Mutations in a nanobody against a PqqD family protein

The target was a PqqD family protein from an Alphaproteobacteria bacterium, possibly a single domain of it.

Target sequence: MALLRRNPDMTVTTLEDGTFVVDPSTQAIFYLDTLAGGVWTALAEPMSAADLEALLLDAFPDRPRDTIIADLTALLRSMTERGLLLTSSD

Starting nanobody sequence: QVQLQESGGGLVQAGGSLRLSCTVSGRTSSISTVGWFRQAAGKGREFVAAMILRNGSAYHTDSVKGRFTISKDSAKNTMYLQMNSLKPEDTAVYYCAHSDGGMIATSAEDYDNWGQGTQVTVSS

In silico complex, binder last:
């Protein structure tokens, strides 16, 4: 099962209005909202996408499961495609 | 698939106000980001402000903080850029842009869909 982890090359700054991640190799800047910031925080240690999904489903048992899964799936894809997250086999 | 249409540009004196609108049609999601860029004559497209549609989280570039406010209506199909205390250096073609990703990127190349632009001219 592949694990997701933070890209260690990213520079992170937390300000009053949110978290910013900067890729120093491209100078790309990404503002992370509460959901993306929460995913970033949870990945202080590597986790599978399934473990992240289970974490969110357990935290929000009264919310529609399909909505949680769709939002997280899209976010993880975006963060990985843009280099904020890395995948590894473990 | 996502189409964007800007309106509300025009000529205004320095110190004045304008409100730009961006109508978004087509398939969007809760993690869609809609933002505003501007392009002055002879320059590249510069990030102005953007909002994530799910929760209204917004970010404004430093040069417009306190003067410009991005917002959305309750229908979620129209985004606005309220521009107050306009300066001649705000003169540009303003573009609305869309991306899916749940994050606000400040680089134009991270946005997938663009409107045609609306001219804002601020006279001294």
């Amino acid at each position: 099962m592949a694990l997701l982890r933070r890209n260690p090359d990213m520079t992170v700054t937390t300000l009053e209005d949110g978290t910013f991640v900067v890729d120093p190799s491209t100078q790309a800047i990404f503002y992370l909202d509460t959901l993306a910031g929460g995913v970033w925080t949870a990945l202080a240690e590597p986790m599978s996408a399934a473990d992240l999904e289970a974490l969110l489903l357990d935290a929000f048992p009264d919310r529609p499961r399909d909505t949680i899964i769709a939002d997280l799936t899209a976010l993880l894809r975006s963060m990985t495609e843009r280099g904020l997250l890395l995948t590894s086999s473990d | 698939q996502v189409q964007l249409q800007e309106s509300g540009g025009g000529l205004v004196q320095a110190g004045g106000s304008l409100r730009l609108s961006c109508t978004v049609s087509g398939r969007t999601s809760s993690i869609s980001t809609v933002g505003w860029f501007r392009q002055a004559a002879g320059k590249g497209r510069e990030f102005v402000a953007a909002m994530i549609l799910r929760n209204g989280s917004a970010y404004h570039t430093d040069s417009v903080k306190g003067r410009f406010t991005i917002s959305k209506d309750s229908a979620k199909n129209t985004m606005y850029l309220q521009m107050n205390s306009l300066k001649p250096e705000d003169t540009a073609v303003y573009y609305c842009a869309h991306s899916d990703g749940g994050m606000i990127a400040t680089s134009a190349e991270d946005y997938d869909n663009w409107g045609q632009g609306t001219q804002v001219t601020v006279s001294s």

Residues were numbered sequentially along each chain. The target's site combined strand residues, including Ala28 to Leu32, with the loop residue Asp33 and a helical face running from Asp71 to Arg82. All structures and changes in binding were computed, and none was measured. Each design mutated the nanobody and was compared with the reference, the best design up to that point.

Design 1. With Ala105 to Ser in CDR3, predicted affinity rose sharply, and this became the reference. Both side chains lay against the target's Phe30, and the binder's Asp110 gained side-chain contact with the target's Arg82. Serine added a hydroxyl but no evident hydrogen bond to the target, so the contacts did not explain so large a gain.

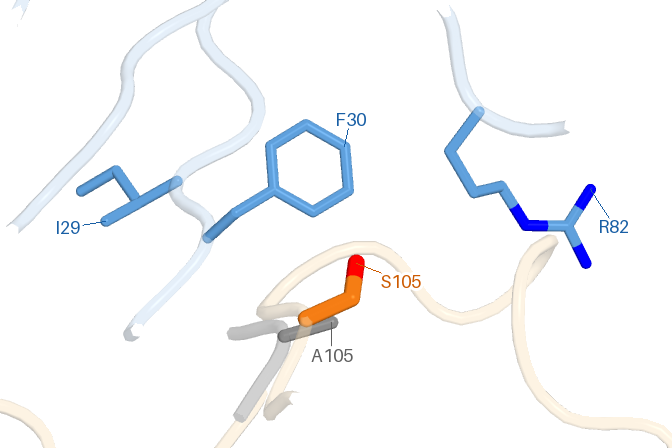
Ala105 to Ser near the target's Ile29, Phe30 and Arg82, with the old side chain gray, the new one orange and target residues blue. Here and below, any dashes link polar atoms that lie close in one sampled model; only those that persist from model to model count as bonds in the text.

Design 2. Where Arg54 to Gln (CDR2) and Gly102 to Asp (CDR3) were made together, predicted affinity fell steeply. Gln54 gave up the salt bridge to the target's Asp33, while Asp102 put a negative charge beside that same aspartate. The binder's Ile31 and Gly101 also lost their contacts with the target's Ala74 and Ser78. Lost attraction and new repulsion could each have contributed.

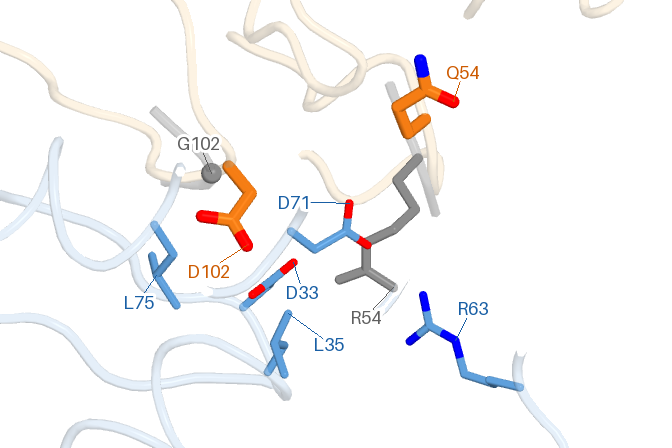
Arg54 to Gln and Gly102 to Asp near the target's Asp33, Arg63 and Leu75.

Design 3. The takeaway for Met103 to Phe in CDR3 was that predicted binding improved, making this the reference. Methionine had nestled among the target's Phe30, Ser78, Met79, Arg82 and Leu84. Phenylalanine kept all of these and reached Leu32, although the binder's Ile31 left the target's Asp71. The rigid ring probably filled this largely hydrophobic pocket better.

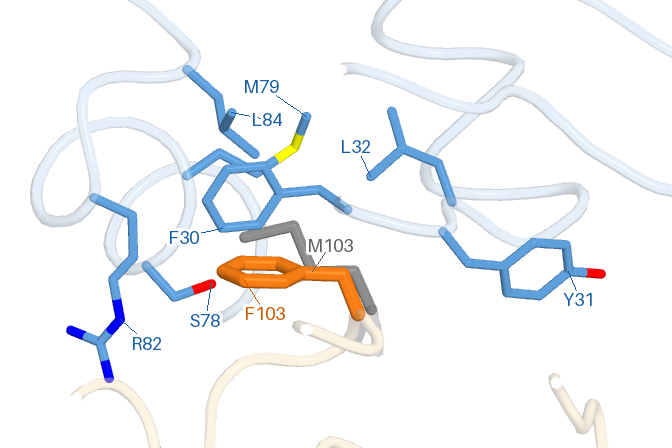
Met103 to Phe among the target's Phe30, Leu32, Met79, Arg82 and Leu84.

Design 4. With Gly101 to Leu and Ser107 to Leu, both in CDR3, affinity was predicted to increase, and the pair was carried forward. Leu101 kept the backbone hydrogen bond to the target's Ser78 and added contact with Arg82. Leu107 rested on the target's Ala28, which serine had only grazed. Both plausibly buried more nonpolar surface, but neither could be credited alone.

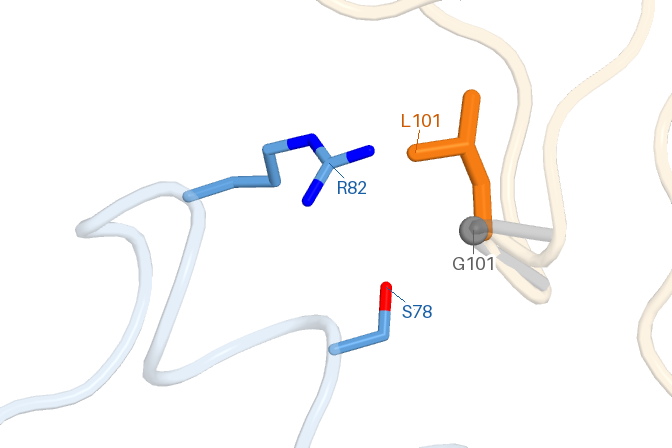
Gly101 to Leu beside the target's Ser78 and Arg82.

Design 5. Where Leu101 to Phe was made, predicted affinity dropped. The backbone hydrogen bond to the target's Ser78 and the contact with Arg82 both survived. The larger ring found no new partner, and the contacts left the decline unexplained.

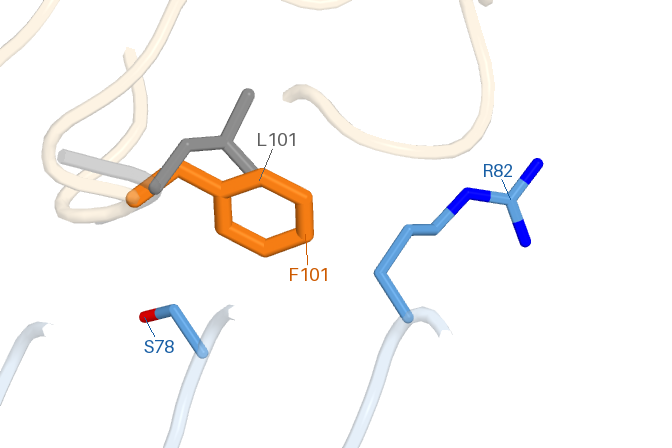
Leu101 to Phe beside the target's Ser78 and Arg82.

Design 6. For Asp100 to Gln in CDR3, predicted binding held steady, so the reference stood. Either residue only brushed the target's Ser78, which probably left the charge here little to do. The binder's Leu101 and Asp110 each lost an interaction with the target's Arg82, and its Arg54 moved clear of the target's like-charged Arg63.

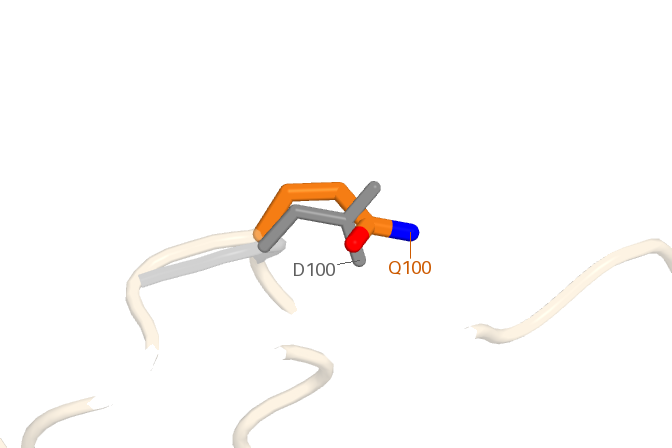
Asp100 to Gln, with no target residue close enough to be drawn.

Design 7. With Ser30 to His in CDR1, affinity was expected to stay put, and the mutation was not kept. Histidine preserved serine's hydrogen bond to the target's Asp71 and also leaned against that residue. A small hydrogen-bond donor appeared to be enough.

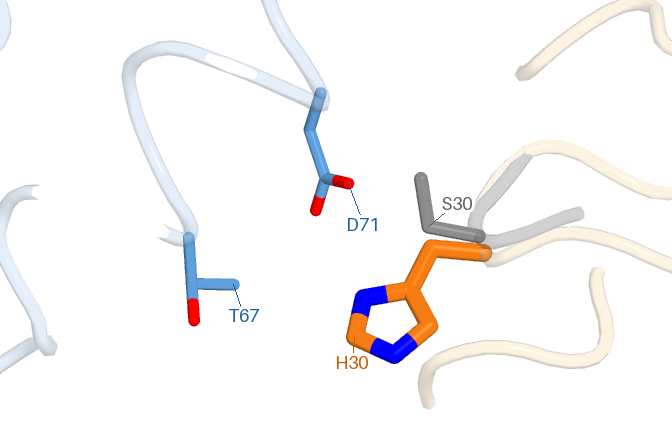
Ser30 to His near the target's Thr67 and Asp71.

Design 8. Where Ser105 to Pro was made, computed affinity declined. Proline still touched the target's Phe30, so the contacts offered no explanation. It may have strained a stretch of CDR3 whose flanking residues paired with the target's strand. Like the poorer alanine, it also lacked serine's hydroxyl.

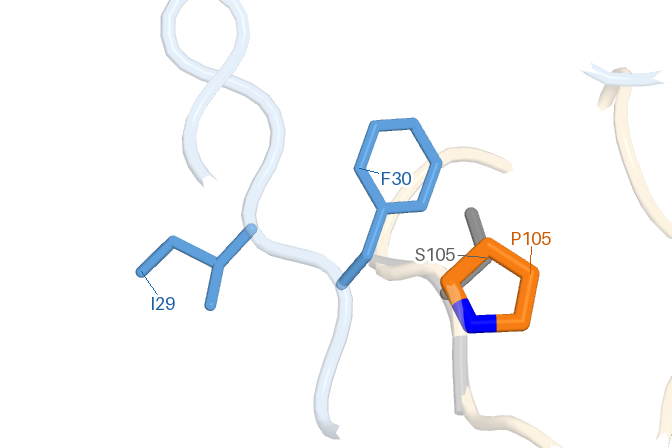
Ser105 to Pro beside the target's Ile29 and Phe30.

Design 9. The takeaway for Ile31 to Leu in CDR1 was little change in predicted binding, and isoleucine stayed. Leucine extended the contact from the target's Ala74 to Leu75. The binder's Leu101, Asp110 and Arg54 shifted as in design 6. Either aliphatic shape seemed to suit this helical patch.

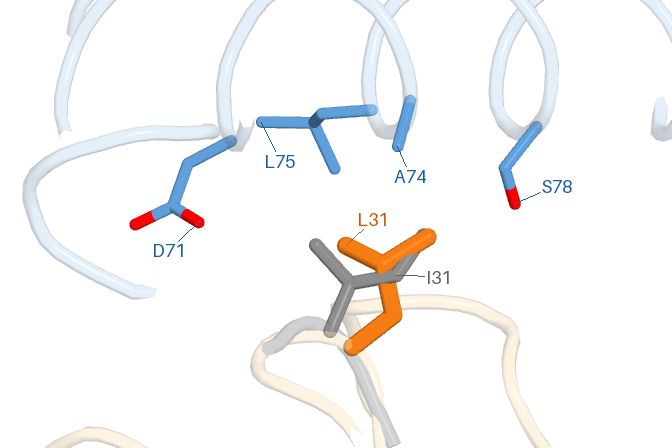
Ile31 to Leu near the target's Asp71, Ala74 and Leu75.

Design 10. With Phe103 to Tyr and Ile104 to Arg in CDR3, affinity was predicted to fall sharply. Tyr103 lost contact with the target's Ser78 and brought a hydroxyl to the hydrophobic pocket. Arg104 kept the backbone pairing with the target's Tyr31, added hydrogen bonds to the Tyr31 and Leu32 backbone, and reached Asp33. However, the binder's Arg54 lost its salt bridge to Asp33, and its Leu101 and Asp110 lost interactions with the target's Arg82. Burial of the hydroxyl or competition between the binder's arginines could have been responsible.

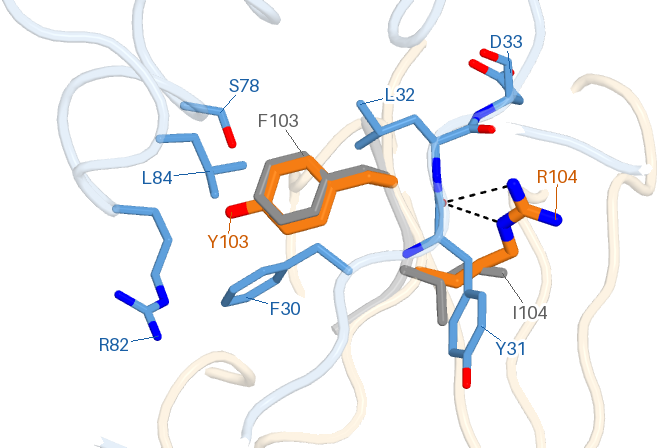
Phe103 to Tyr and Ile104 to Arg near the target's Phe30, Tyr31, Leu32 and Asp33.

Design 11. Where Leu101 to Asp was made, predicted affinity was preserved, and leucine was retained. Aspartate formed a salt bridge with the target's Arg82 and touched Ser78, but lost the backbone hydrogen bond to it. The binder's Phe103 reached the target's Leu75, and its Arg54 drew away from the target's Arg63. Gains and losses apparently balanced.

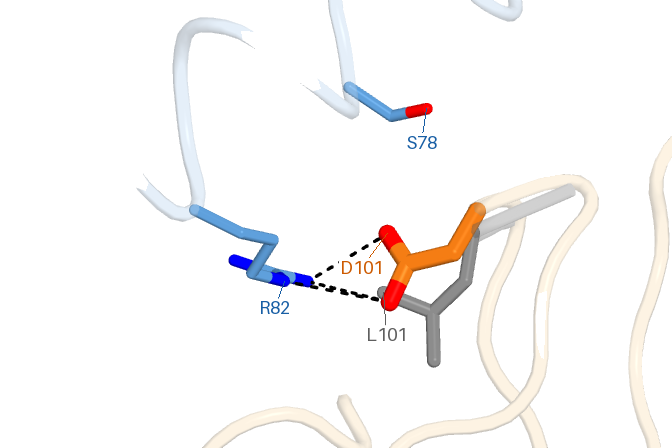
Leu101 to Asp beside the target's Ser78 and Arg82.

Design 12. For Gly102 to Asn with Thr106 to Val in CDR3, predicted binding deteriorated greatly. Glycine had made only glancing contacts, whereas Asn102 pressed on the target's Leu75 and hydrogen-bonded to Ser78 through the backbone. Val106 kept the backbone pairing with the target's Ile29 but lost threonine's additional hydrogen bond to it. The binder's Ser30, Leu101 and Asp110 all lost hydrogen bonds, despite a new salt bridge from its Lys65 to the target's Asp17. Crowding at position 102 or the missing hydroxyl may have unsettled the interface.

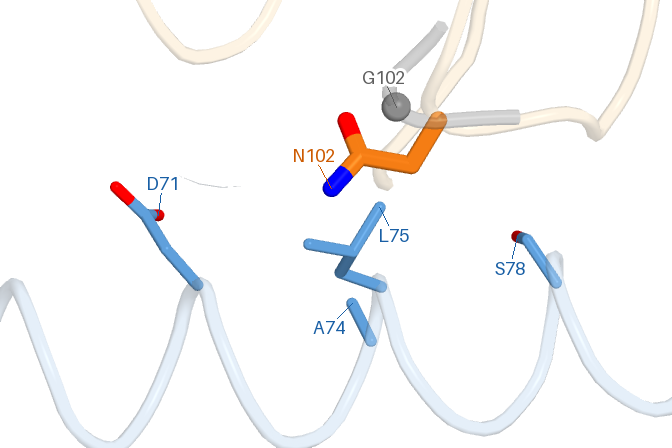
Gly102 to Asn near the target's Ala74, Leu75 and Ser78.

Design 13. With Leu101 to Glu, affinity was expected to decrease. Glutamate kept the backbone hydrogen bond to the target's Ser78, lay against Ser78 and Arg82, and formed a salt bridge with the latter. The binder's Phe103 again reached the target's Leu75. These favorable-looking contacts did not account for the loss, and neither acid at position 101 had improved on leucine.

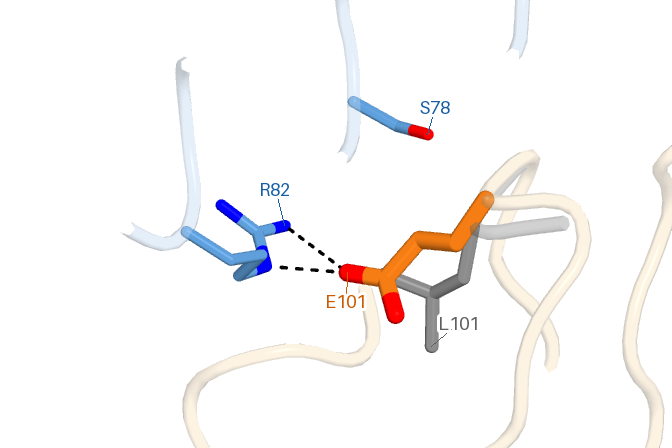
Leu101 to Glu beside the target's Ser78 and Arg82.

Design 14. Where Ser57 to His and Tyr59 to Asn were made in CDR2, modelled affinity held, and neither was adopted. His57 settled against the target's Asp33, which serine had scarcely reached. Asn59 kept tyrosine's contact with the target's Tyr31 but lost Phe20. The effects may have cancelled, or both may have been small.

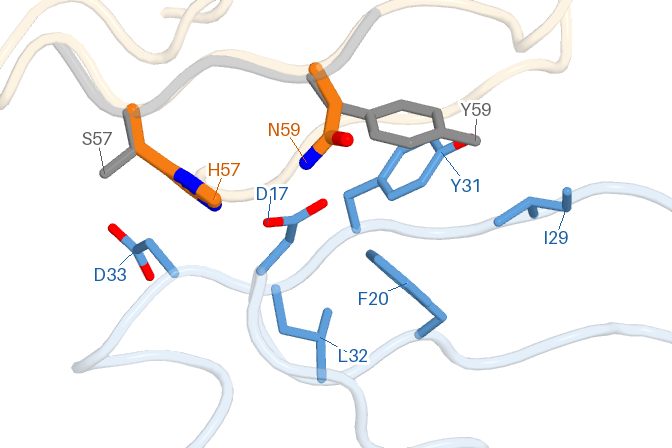
Ser57 to His and Tyr59 to Asn near the target's Phe20, Tyr31 and Asp33.

Design 15. The takeaway for Tyr59 to Leu alone was that predicted binding stayed level, leaving the reference unchanged. Leucine kept contact with the target's Phe20 and lost Tyr31, the reverse of asparagine. An aromatic ring spanning both seemed dispensable.

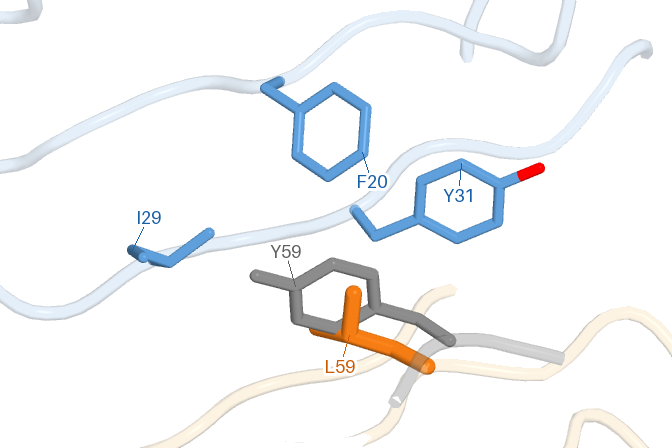
Tyr59 to Leu near the target's Phe20, Ile29 and Tyr31.

Design 16. With Leu107 to Tyr, affinity was predicted to remain about the same, so leucine stayed. Tyrosine still covered the target's Ala28 and stretched to Thr26 in a loop. Extra surface at this edge of the site apparently added little.

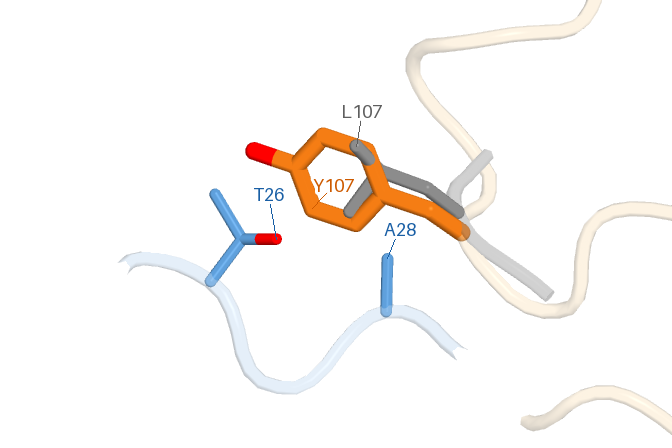
Leu107 to Tyr beside the target's Thr26 and Ala28.

The best overall was design 4, carrying Gly101 to Leu, Met103 to Phe, Ala105 to Ser and Ser107 to Leu. It had a confidently modelled interface and was predicted to bind far better than the starting nanobody.

Final sequence: QVQLQESGGGLVQAGGSLRLSCTVSGRTSSISTVGWFRQAAGKGREFVAAMILRNGSAYHTDSVKGRFTISKDSAKNTMYLQMNSLKPEDTAVYYCAHSDLGFISTLAEDYDNWGQGTQVTVSS

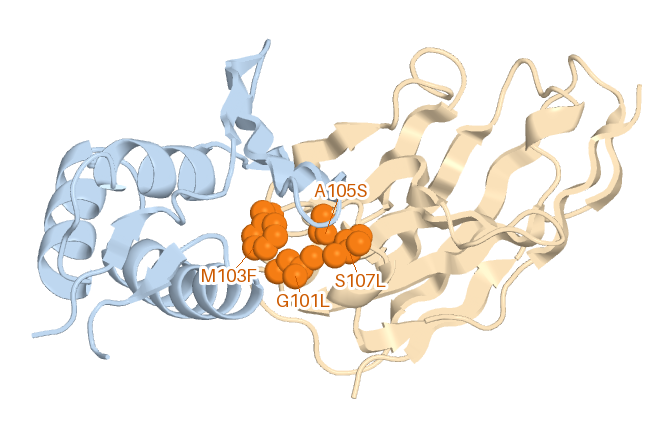
The final complex, with the target pale blue, the binder pale orange and side chains that differ from the start as orange spheres.

The predictions favored an interface carried by CDR3. The binder's Phe103 filled the pocket around the target's Phe30, Leu32, Met79 and Leu84, and serine was preferred at 105. The binder's Ile104 and Thr106 paired with the target's strand backbone at Tyr31 and Ile29. Leucines at 101 and 107 helped as a pair, though aspartate at 101 or tyrosine at 107 did about as well. Around this core, the binder's Arg54 and Asp110 met the opposite charges of the target's Asp33 and Arg82. A hydrogen-bond donor suited binder position 30 and an aliphatic residue suited 31, while 59 and 100 tolerated change.

The predictions argued against proline at 105 and phenylalanine or glutamate at 101. They also argued for keeping Arg54, Gly102, Phe103, Ile104 and Thr106, although the costly replacements of these binder residues came only in pairs. An added contact or salt bridge did not by itself ensure better predicted binding.